Designing a minibinder against a GH32 C-terminal domain

The site on this Paenibacillus GH32 C-terminal domain-containing protein poses a problem of mixed chemistry. Its strands display hydrophobic side chains beside hydroxyls and acids, so a binder must cover the greasy patches without stranding the polar groups between them. All structures and binding effects described here are computed, and none has been measured.

Target sequence: MSLQDLTIKPGSNVLSDISTAKAEIIAEFEIGTAVEFGFKVRSSSTQETTIGYDVLNEELFVDGTKSNAIDFHSDFAAKHQAPMKPEHERITLSIYVDWSSVEVFGNKGKTIVSDMIFPDLESRGLELYTLGGELKVVSLQINDLVSIWENETV

Starting binder: SKYLYYYDFLSNLAKRAVKEGVEYEMMEEHANQKYKEMTKYIGEERAKELAEFFLEEYKELYN

In silico complex, binder last:
């Protein structure tokens, strides 16, 4: 799937037809009037993991607090963040979503945020969102995630 | 075990970080963050071992 030069508004989800537990997401955004934007991954009626950019604080984050933890995994239901400044008023993200992980590389690897998550197998929802204003999507590409380990396990 | 969860997670992360062109300085910073997190659950010695494993895997893959 790919999109180019699209403006999205609060409350819309251009990814509503996608259902997957595993994806590579490559995105470039131009900061507009939004105060927060990003992706919700591994979502269902009861679960979500948020990958977001906080425009006001200039932070990239992964919020796993709703990713569905049992008692053993509750220690991993946390929010992780790192500072990341826009480059020429743009944010570039490369995101890897897998069964038990989210890995986010901001601005071509200048910022890393990662989290282990333990969602239900049925949590396969994907959303692109903006809060407080419009977001310009310069480019968005969603690819199937191919296991790096496929050729190591026989 | 929590150790095996962290091992698999860091191994994948190192490979993807090389693909993404992450510089070593950022790898060290992230390794330190994961070391502090892991110390709480698997102890300092094992956390140090995995943090070092993460950086060594990055170096080997990066060339």
């Amino acid at each position: 799937m790919s999109l180019q030069d699209l403006t999205i508004k609060p409350g819309s989800n251009v990814l509503s037809d996608i259902s997957t537990a595993k994806a590579e997401i490559i995105a470039e955004f131009e900061i507009g009037t939004a105060v927060e934007f990003g992706f919700k991954v591994r979502s269902s009626s009861t679960q979500e993991t948020t990958i977001g950019y906080d425009v006001l604080n200039e932070e990239l984050f992964v919020d796993g607090t709703k990713s569905n933890a049992i008692d053993f995994h509750s220690d991993f239901a946390a929010k992780h963040q790192a500072p990341m400044k826009p480059e020429h008023e743009r944010i570039t993200l490369s995101i890897y979503v897998d069964w038990s992980s989210v890995e986010v590389f901001g601005n071509k690897g200048k910022t890393i945020v990662s989290d282990m998550i333990f969602p239900d197998l049925e949590s396969r929802g994907l959303e692109l969102y903006t809060l407080g204003g419009e977001l310009k999507v310069v480019s968005l590409q969603i690819n199937d995630l191919v296991s790096i380990w496929e050729n190591e396990t026989v | 075990s929590k150790y095996l969860y962290y091992y698999d997670f860091l191994s994948n992360l190192a490979k993807r970080a090389v693909k993404e062109g992450v510089e070593y300085e950022m790898m060290e910073e992230h390794a330190n963050q994961k070391y502090k997190e892991m110390t709480k659950y698997i102890g300092e010695e094992r956390a140090k071992e995995l943090a070092e494993f993460f950086l060594e895997e990055y170096k080997e893959l990066y060339n």

The 63-residue binder meets the target mainly through two helices and the loop joining them. Each variant is made from, and compared with, the best design so far, called the working design. Mutations are always in the binder.

S11→Y + V22→F + E37→A is predicted to impair binding severely, and no reliable binding mode emerges. Binder S11 has no steady contact and E37 only grazes the target, but loop residue V22 nestles against target F105, G109 and I112. A phenyl ring may be too large there.

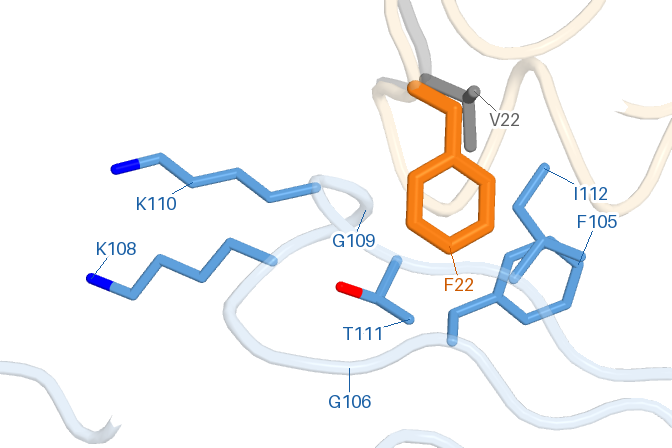
V22→F near target F105, G109 and I112, overlaid on the earlier pose, with the old side chain gray, the new one orange and the target blue. The close-ups each come from a single predicted structure, whose polar contacts are dashed; some don't hold up in repeat predictions, and the text doesn't count them.

R16→E + E20→S is expected to be a much weaker binder, with no dependable pose. In the first helix, R16 forms salt bridges with target D98 and E103, which glutamate would probably repel. Serine may also be too short to keep the hydrogen bonds from E20 to target S94 and Y96.

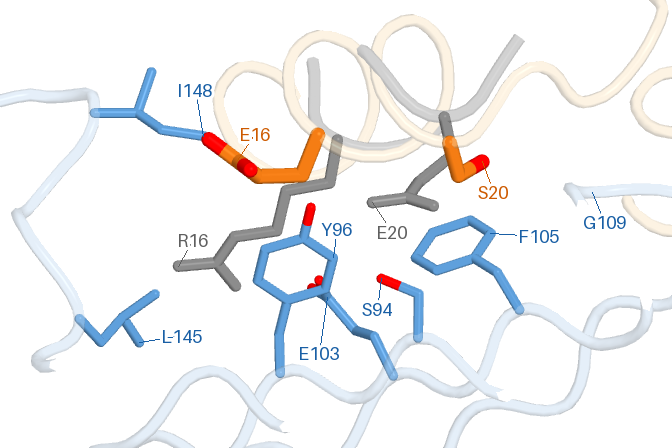
R16→E + E20→S overlaid on the earlier pose, with target S94, Y96, E103 and F105.

Y5→H + R16→I + A17→G is predicted to destabilize the complex greatly, leaving its arrangement uncertain. Binder Y5 lies against target F72, M116 and F118, and A17 against target F105. Isoleucine offers target E103 no polar partner, and glycine may loosen the first helix.

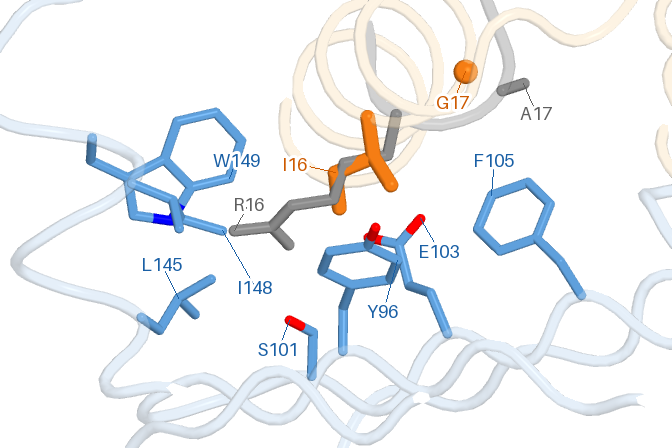
R16→I + A17→G with target Y96, E103 and F105.

With K19→I + E20→L + H30→W, predicted binding is badly impaired and the binder cannot be placed reliably. The first two mutations remove the groups that pair with target E24, S94 and Y96. In the second helix, tryptophan may not fit where H30 touches target I112 and V113 and hydrogen-bonds to S114.

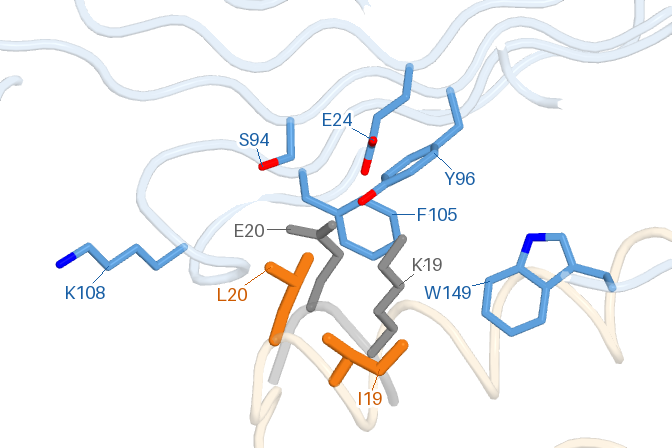
K19→I + E20→L with target E24, S94 and Y96.

S11→F + L13→H + E37→T is expected to be a weaker binder. Binder F11 finds no steady partner, and T37 only brushes target H80. H13 keeps leucine's contacts with target E103, F105 and S114, and adds I112 and hydrogen bonds to E103 and S114. However, binder F9 loses target D115 and A17 loses F105. The new bonds may not repay burying a polar ring.

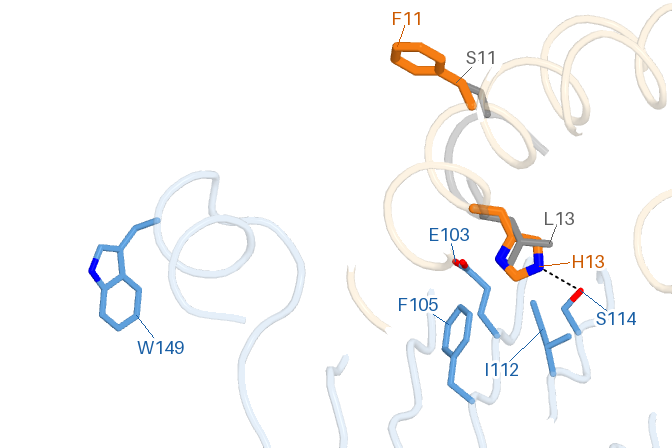
L13→H + S11→F with target E103, F105, I112 and S114.

K15→W + H30→Y + K34→H is predicted to impair binding sharply, with no clear pose. Binder K15 rests on target I148, while H30 and K34 both hydrogen-bond to target S114, K34 also reaching its backbone. A larger ring at 30 and a shorter donor at 34 could disrupt this arrangement.

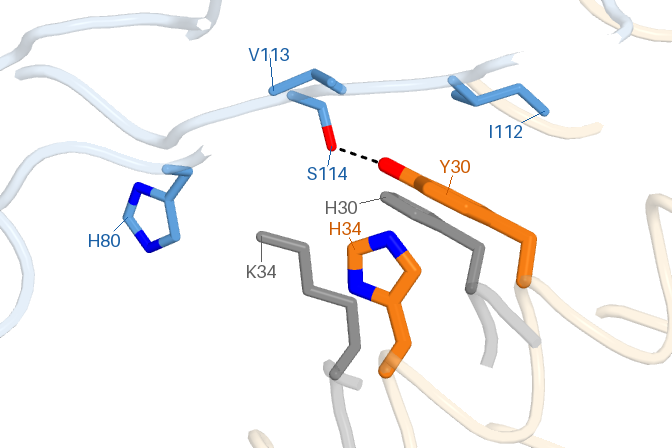
H30→Y + K34→H with target I112, V113 and S114.

Y5→M + R16→H is predicted to improve binding and becomes the working design. M5 keeps target M116 and F118 but gives up F72. H16 still lies against target Y96, E103 and F105, with a hydrogen bond to E103 replacing arginine's salt bridges. A compact polar ring may suit this aromatic and acidic patch, though neither mutation is tested alone.

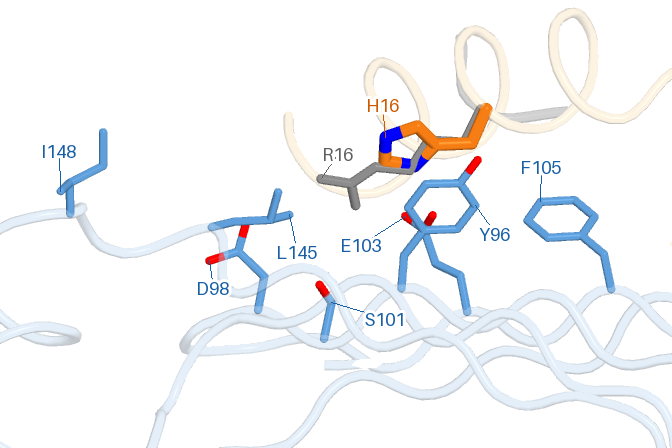
R16→H with target Y96, D98, E103 and F105.

M5→V + L13→S + E20→Y is expected to be a far weaker binder, and its placement is unresolved. Valine may not reach target M116 and F118, and serine strips away the hydrophobic cover that L13 gives target F105. Tyrosine replaces the carboxylate bonded to target S94 and Y96 with a bulky ring.

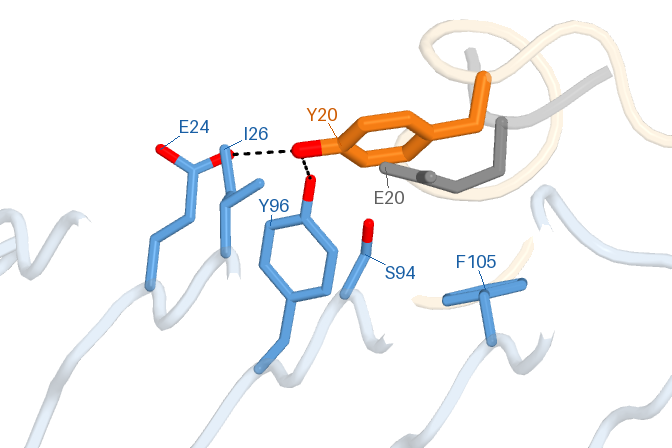
E20→Y with target E24, S94, Y96 and F105.

L13→V + E20→N is predicted to destabilize the complex strongly, again without a trustworthy pose. Both side chains get shorter. Valine has less surface to offer target F105 and S114, and asparagine may fall short of target S94 and Y96.

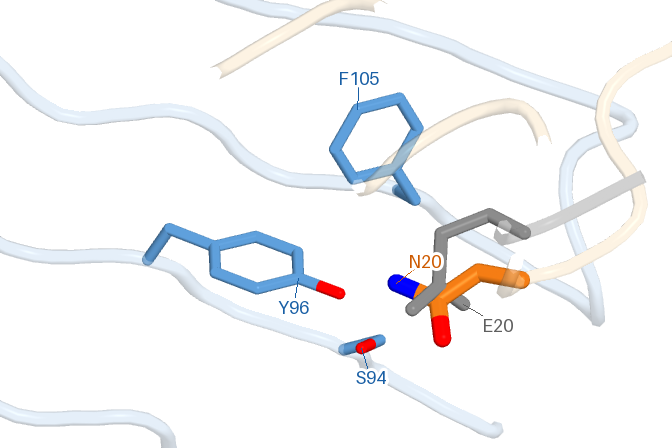
E20→N overlaid on the earlier pose, with target S94, Y96 and F105.

For H16→K + E37→Q, the prediction is much weaker binding. Yet K16 still contacts target Y96 and F105 and forms a salt bridge with E103, while Q37 gains a hydrogen bond to target H80. The contacts do not explain the loss.

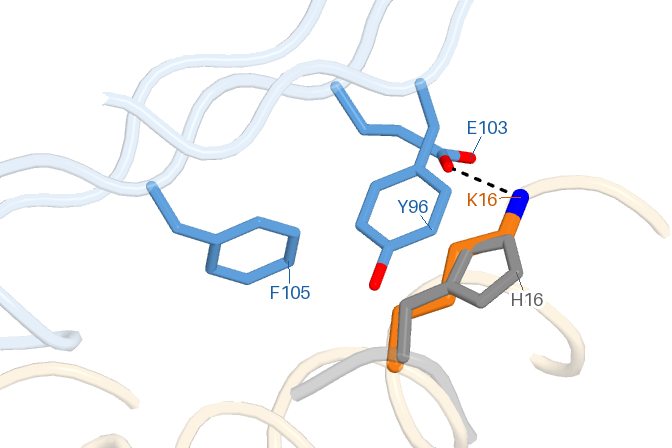
H16→K with target Y96, E103 and F105.

E23→A + M27→G + Y41→L is predicted to impair binding greatly, and no pose is convincing. Binder E23 and M27 only skim the target, whereas Y41 lies on target D75 and F76 and hydrogen-bonds to the D75 backbone. Leucine lacks its hydroxyl, and glycine could weaken the second helix.

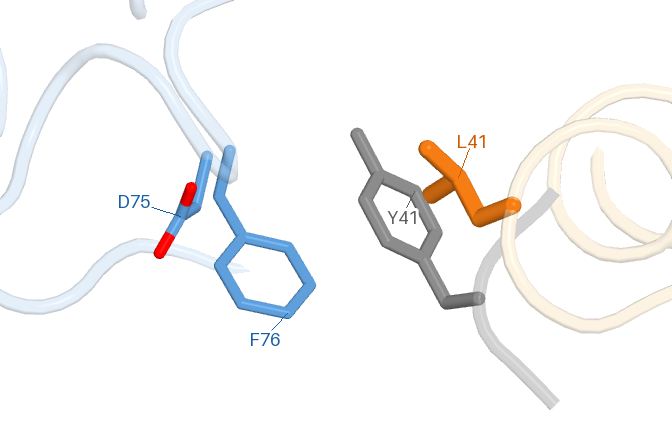
Y41→L overlaid on the earlier pose, with target D75 and F76.

N12→L + E23→H + K34→L is expected to be a much weaker binder, with uncertain docking. Binder N12 and E23 are marginal contacts, beside target E103 and G109 respectively. Leucine at 34 cannot reproduce lysine's hydrogen bonds to target S114, a plausible cause.

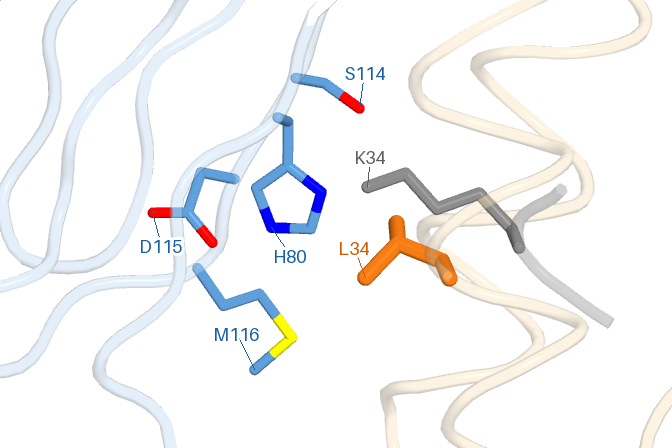
K34→L overlaid on the earlier pose, with target S114, D115 and M116.

F9→L + N12→S + M26→V is predicted to stabilize the complex, and all three mutations join the working design. L9 keeps target M116 but drops S101, S114 and D115. S12 hydrogen-bonds to target E103, which asparagine only grazed. V26 retains target K110 and I112 while losing T111, and binder H30 gains a hydrogen bond to the target I112 backbone. Smaller side chains may let the helices settle better, but the credit cannot be divided.

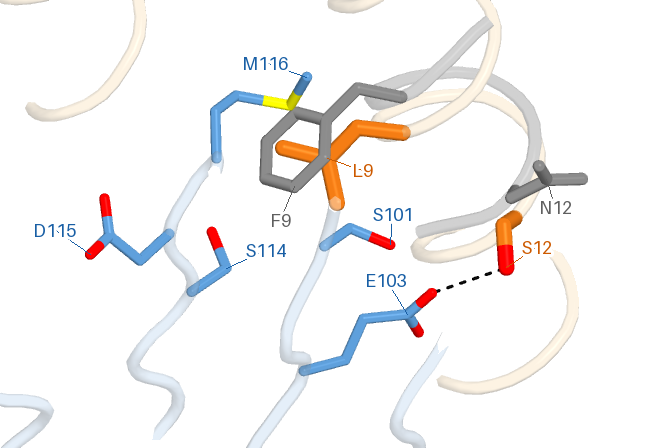
F9→L + N12→S with target S101, E103, S114 and M116.

L13→V + V22→A + N32→L leaves predicted binding about the same and is not carried forward. V13 keeps target E103 and F105 but loses I112 and S114, A22 keeps only target G109, and position 32 stays clear of the interface. Binder L9 picks up target S114, while K34 loses its bond to that side chain. Since valine is tolerated here, E20→N is the likelier culprit in the earlier pairing, although the background differs.

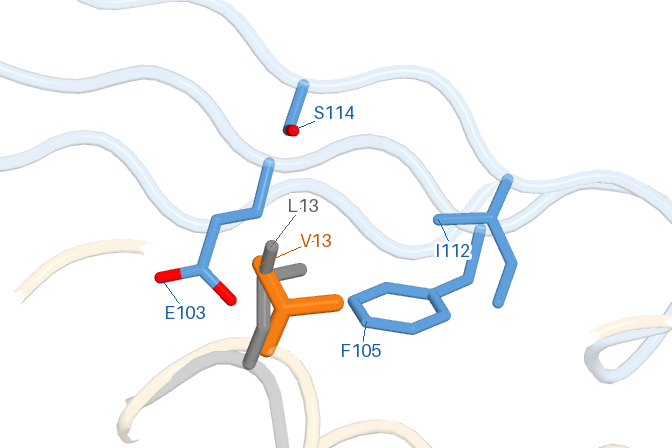
L13→V with target E103, F105, I112 and S114.

L9→N + A17→M + H30→S is predicted to destabilize the complex severely, leaving no reliable pose. Asparagine puts a polar group against target M116, and methionine may crowd target F105 where alanine fits. Serine probably cannot bridge target I112 and S114 as histidine does.

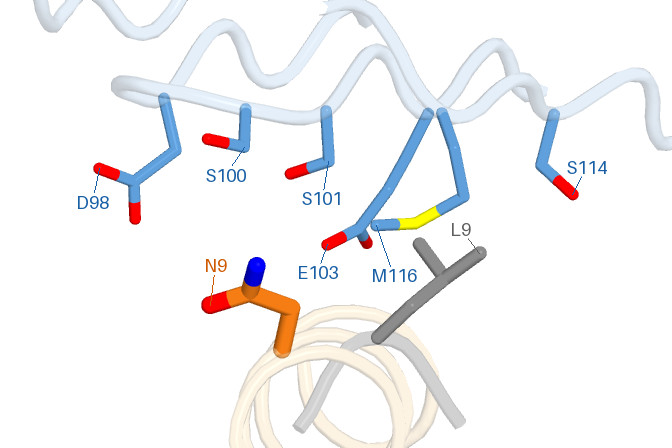
L9→N overlaid on the earlier pose, with target E103, S114 and M116.

A17→K + E20→Q + Q33→F is expected to be a far weaker binder, with no settled placement. Binder Q33 only brushes target I112. Lysine brings bulk and charge to target F105, and glutamine may accept hydrogen bonds from target S94 and Y96 less well than glutamate does.

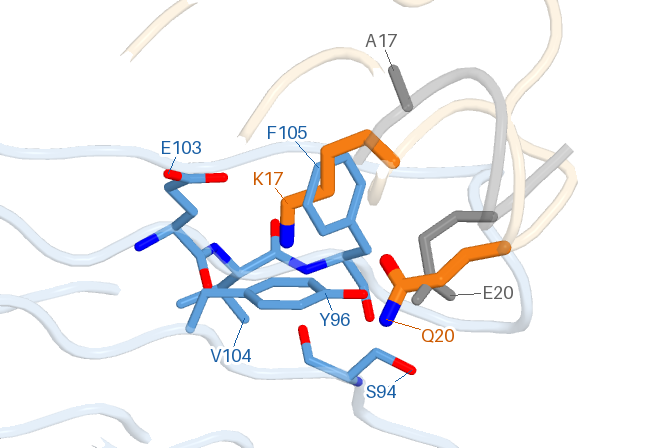
A17→K + E20→Q overlaid on the earlier pose, with target S94, Y96 and F105.

The best design overall carries Y5→M + F9→L + N12→S + R16→H + M26→V. It is expected to be a stronger binder than the start, and its interface is predicted with confidence.

Final binder: SKYLMYYDLLSSLAKHAVKEGVEYEVMEEHANQKYKEMTKYIGEERAKELAEFFLEEYKELYN

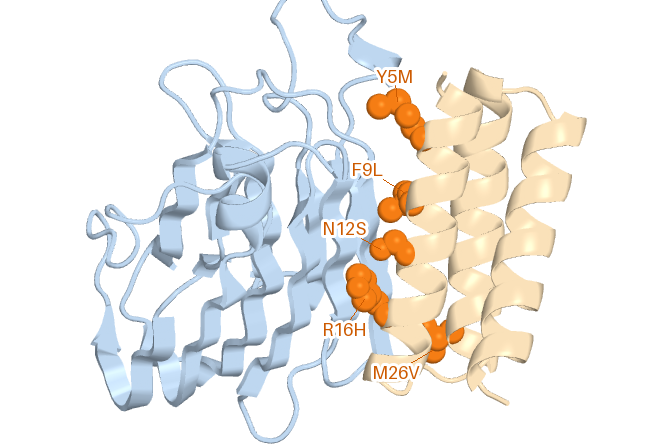
The final complex, with the target pale blue, the binder pale orange and the side chains that differ from the start as orange spheres.

The predictions favor modest hydrophobic side chains on this target: binder M5 and L9 over target M116, leucine or valine at 13 and a small alanine at 17 over target F105, and V22 and V26 against target I112. Around these they favor well-placed polar partners: binder S12 and H16 for target E103, K19 for target E24, E20 for target S94 and Y96, H30 and K34 for target S114, and Y41 for the target D75 backbone.

Every variant that replaces binder A17, E20, H30 or K34 is predicted to bind much more weakly, so these are best kept, though none is mutated alone. The predictions also argue against extra bulk or a glycine at 17, polar residues at 9 and 13, and an acid at 16. An added hydrogen bond or salt bridge is no guarantee of better predicted binding.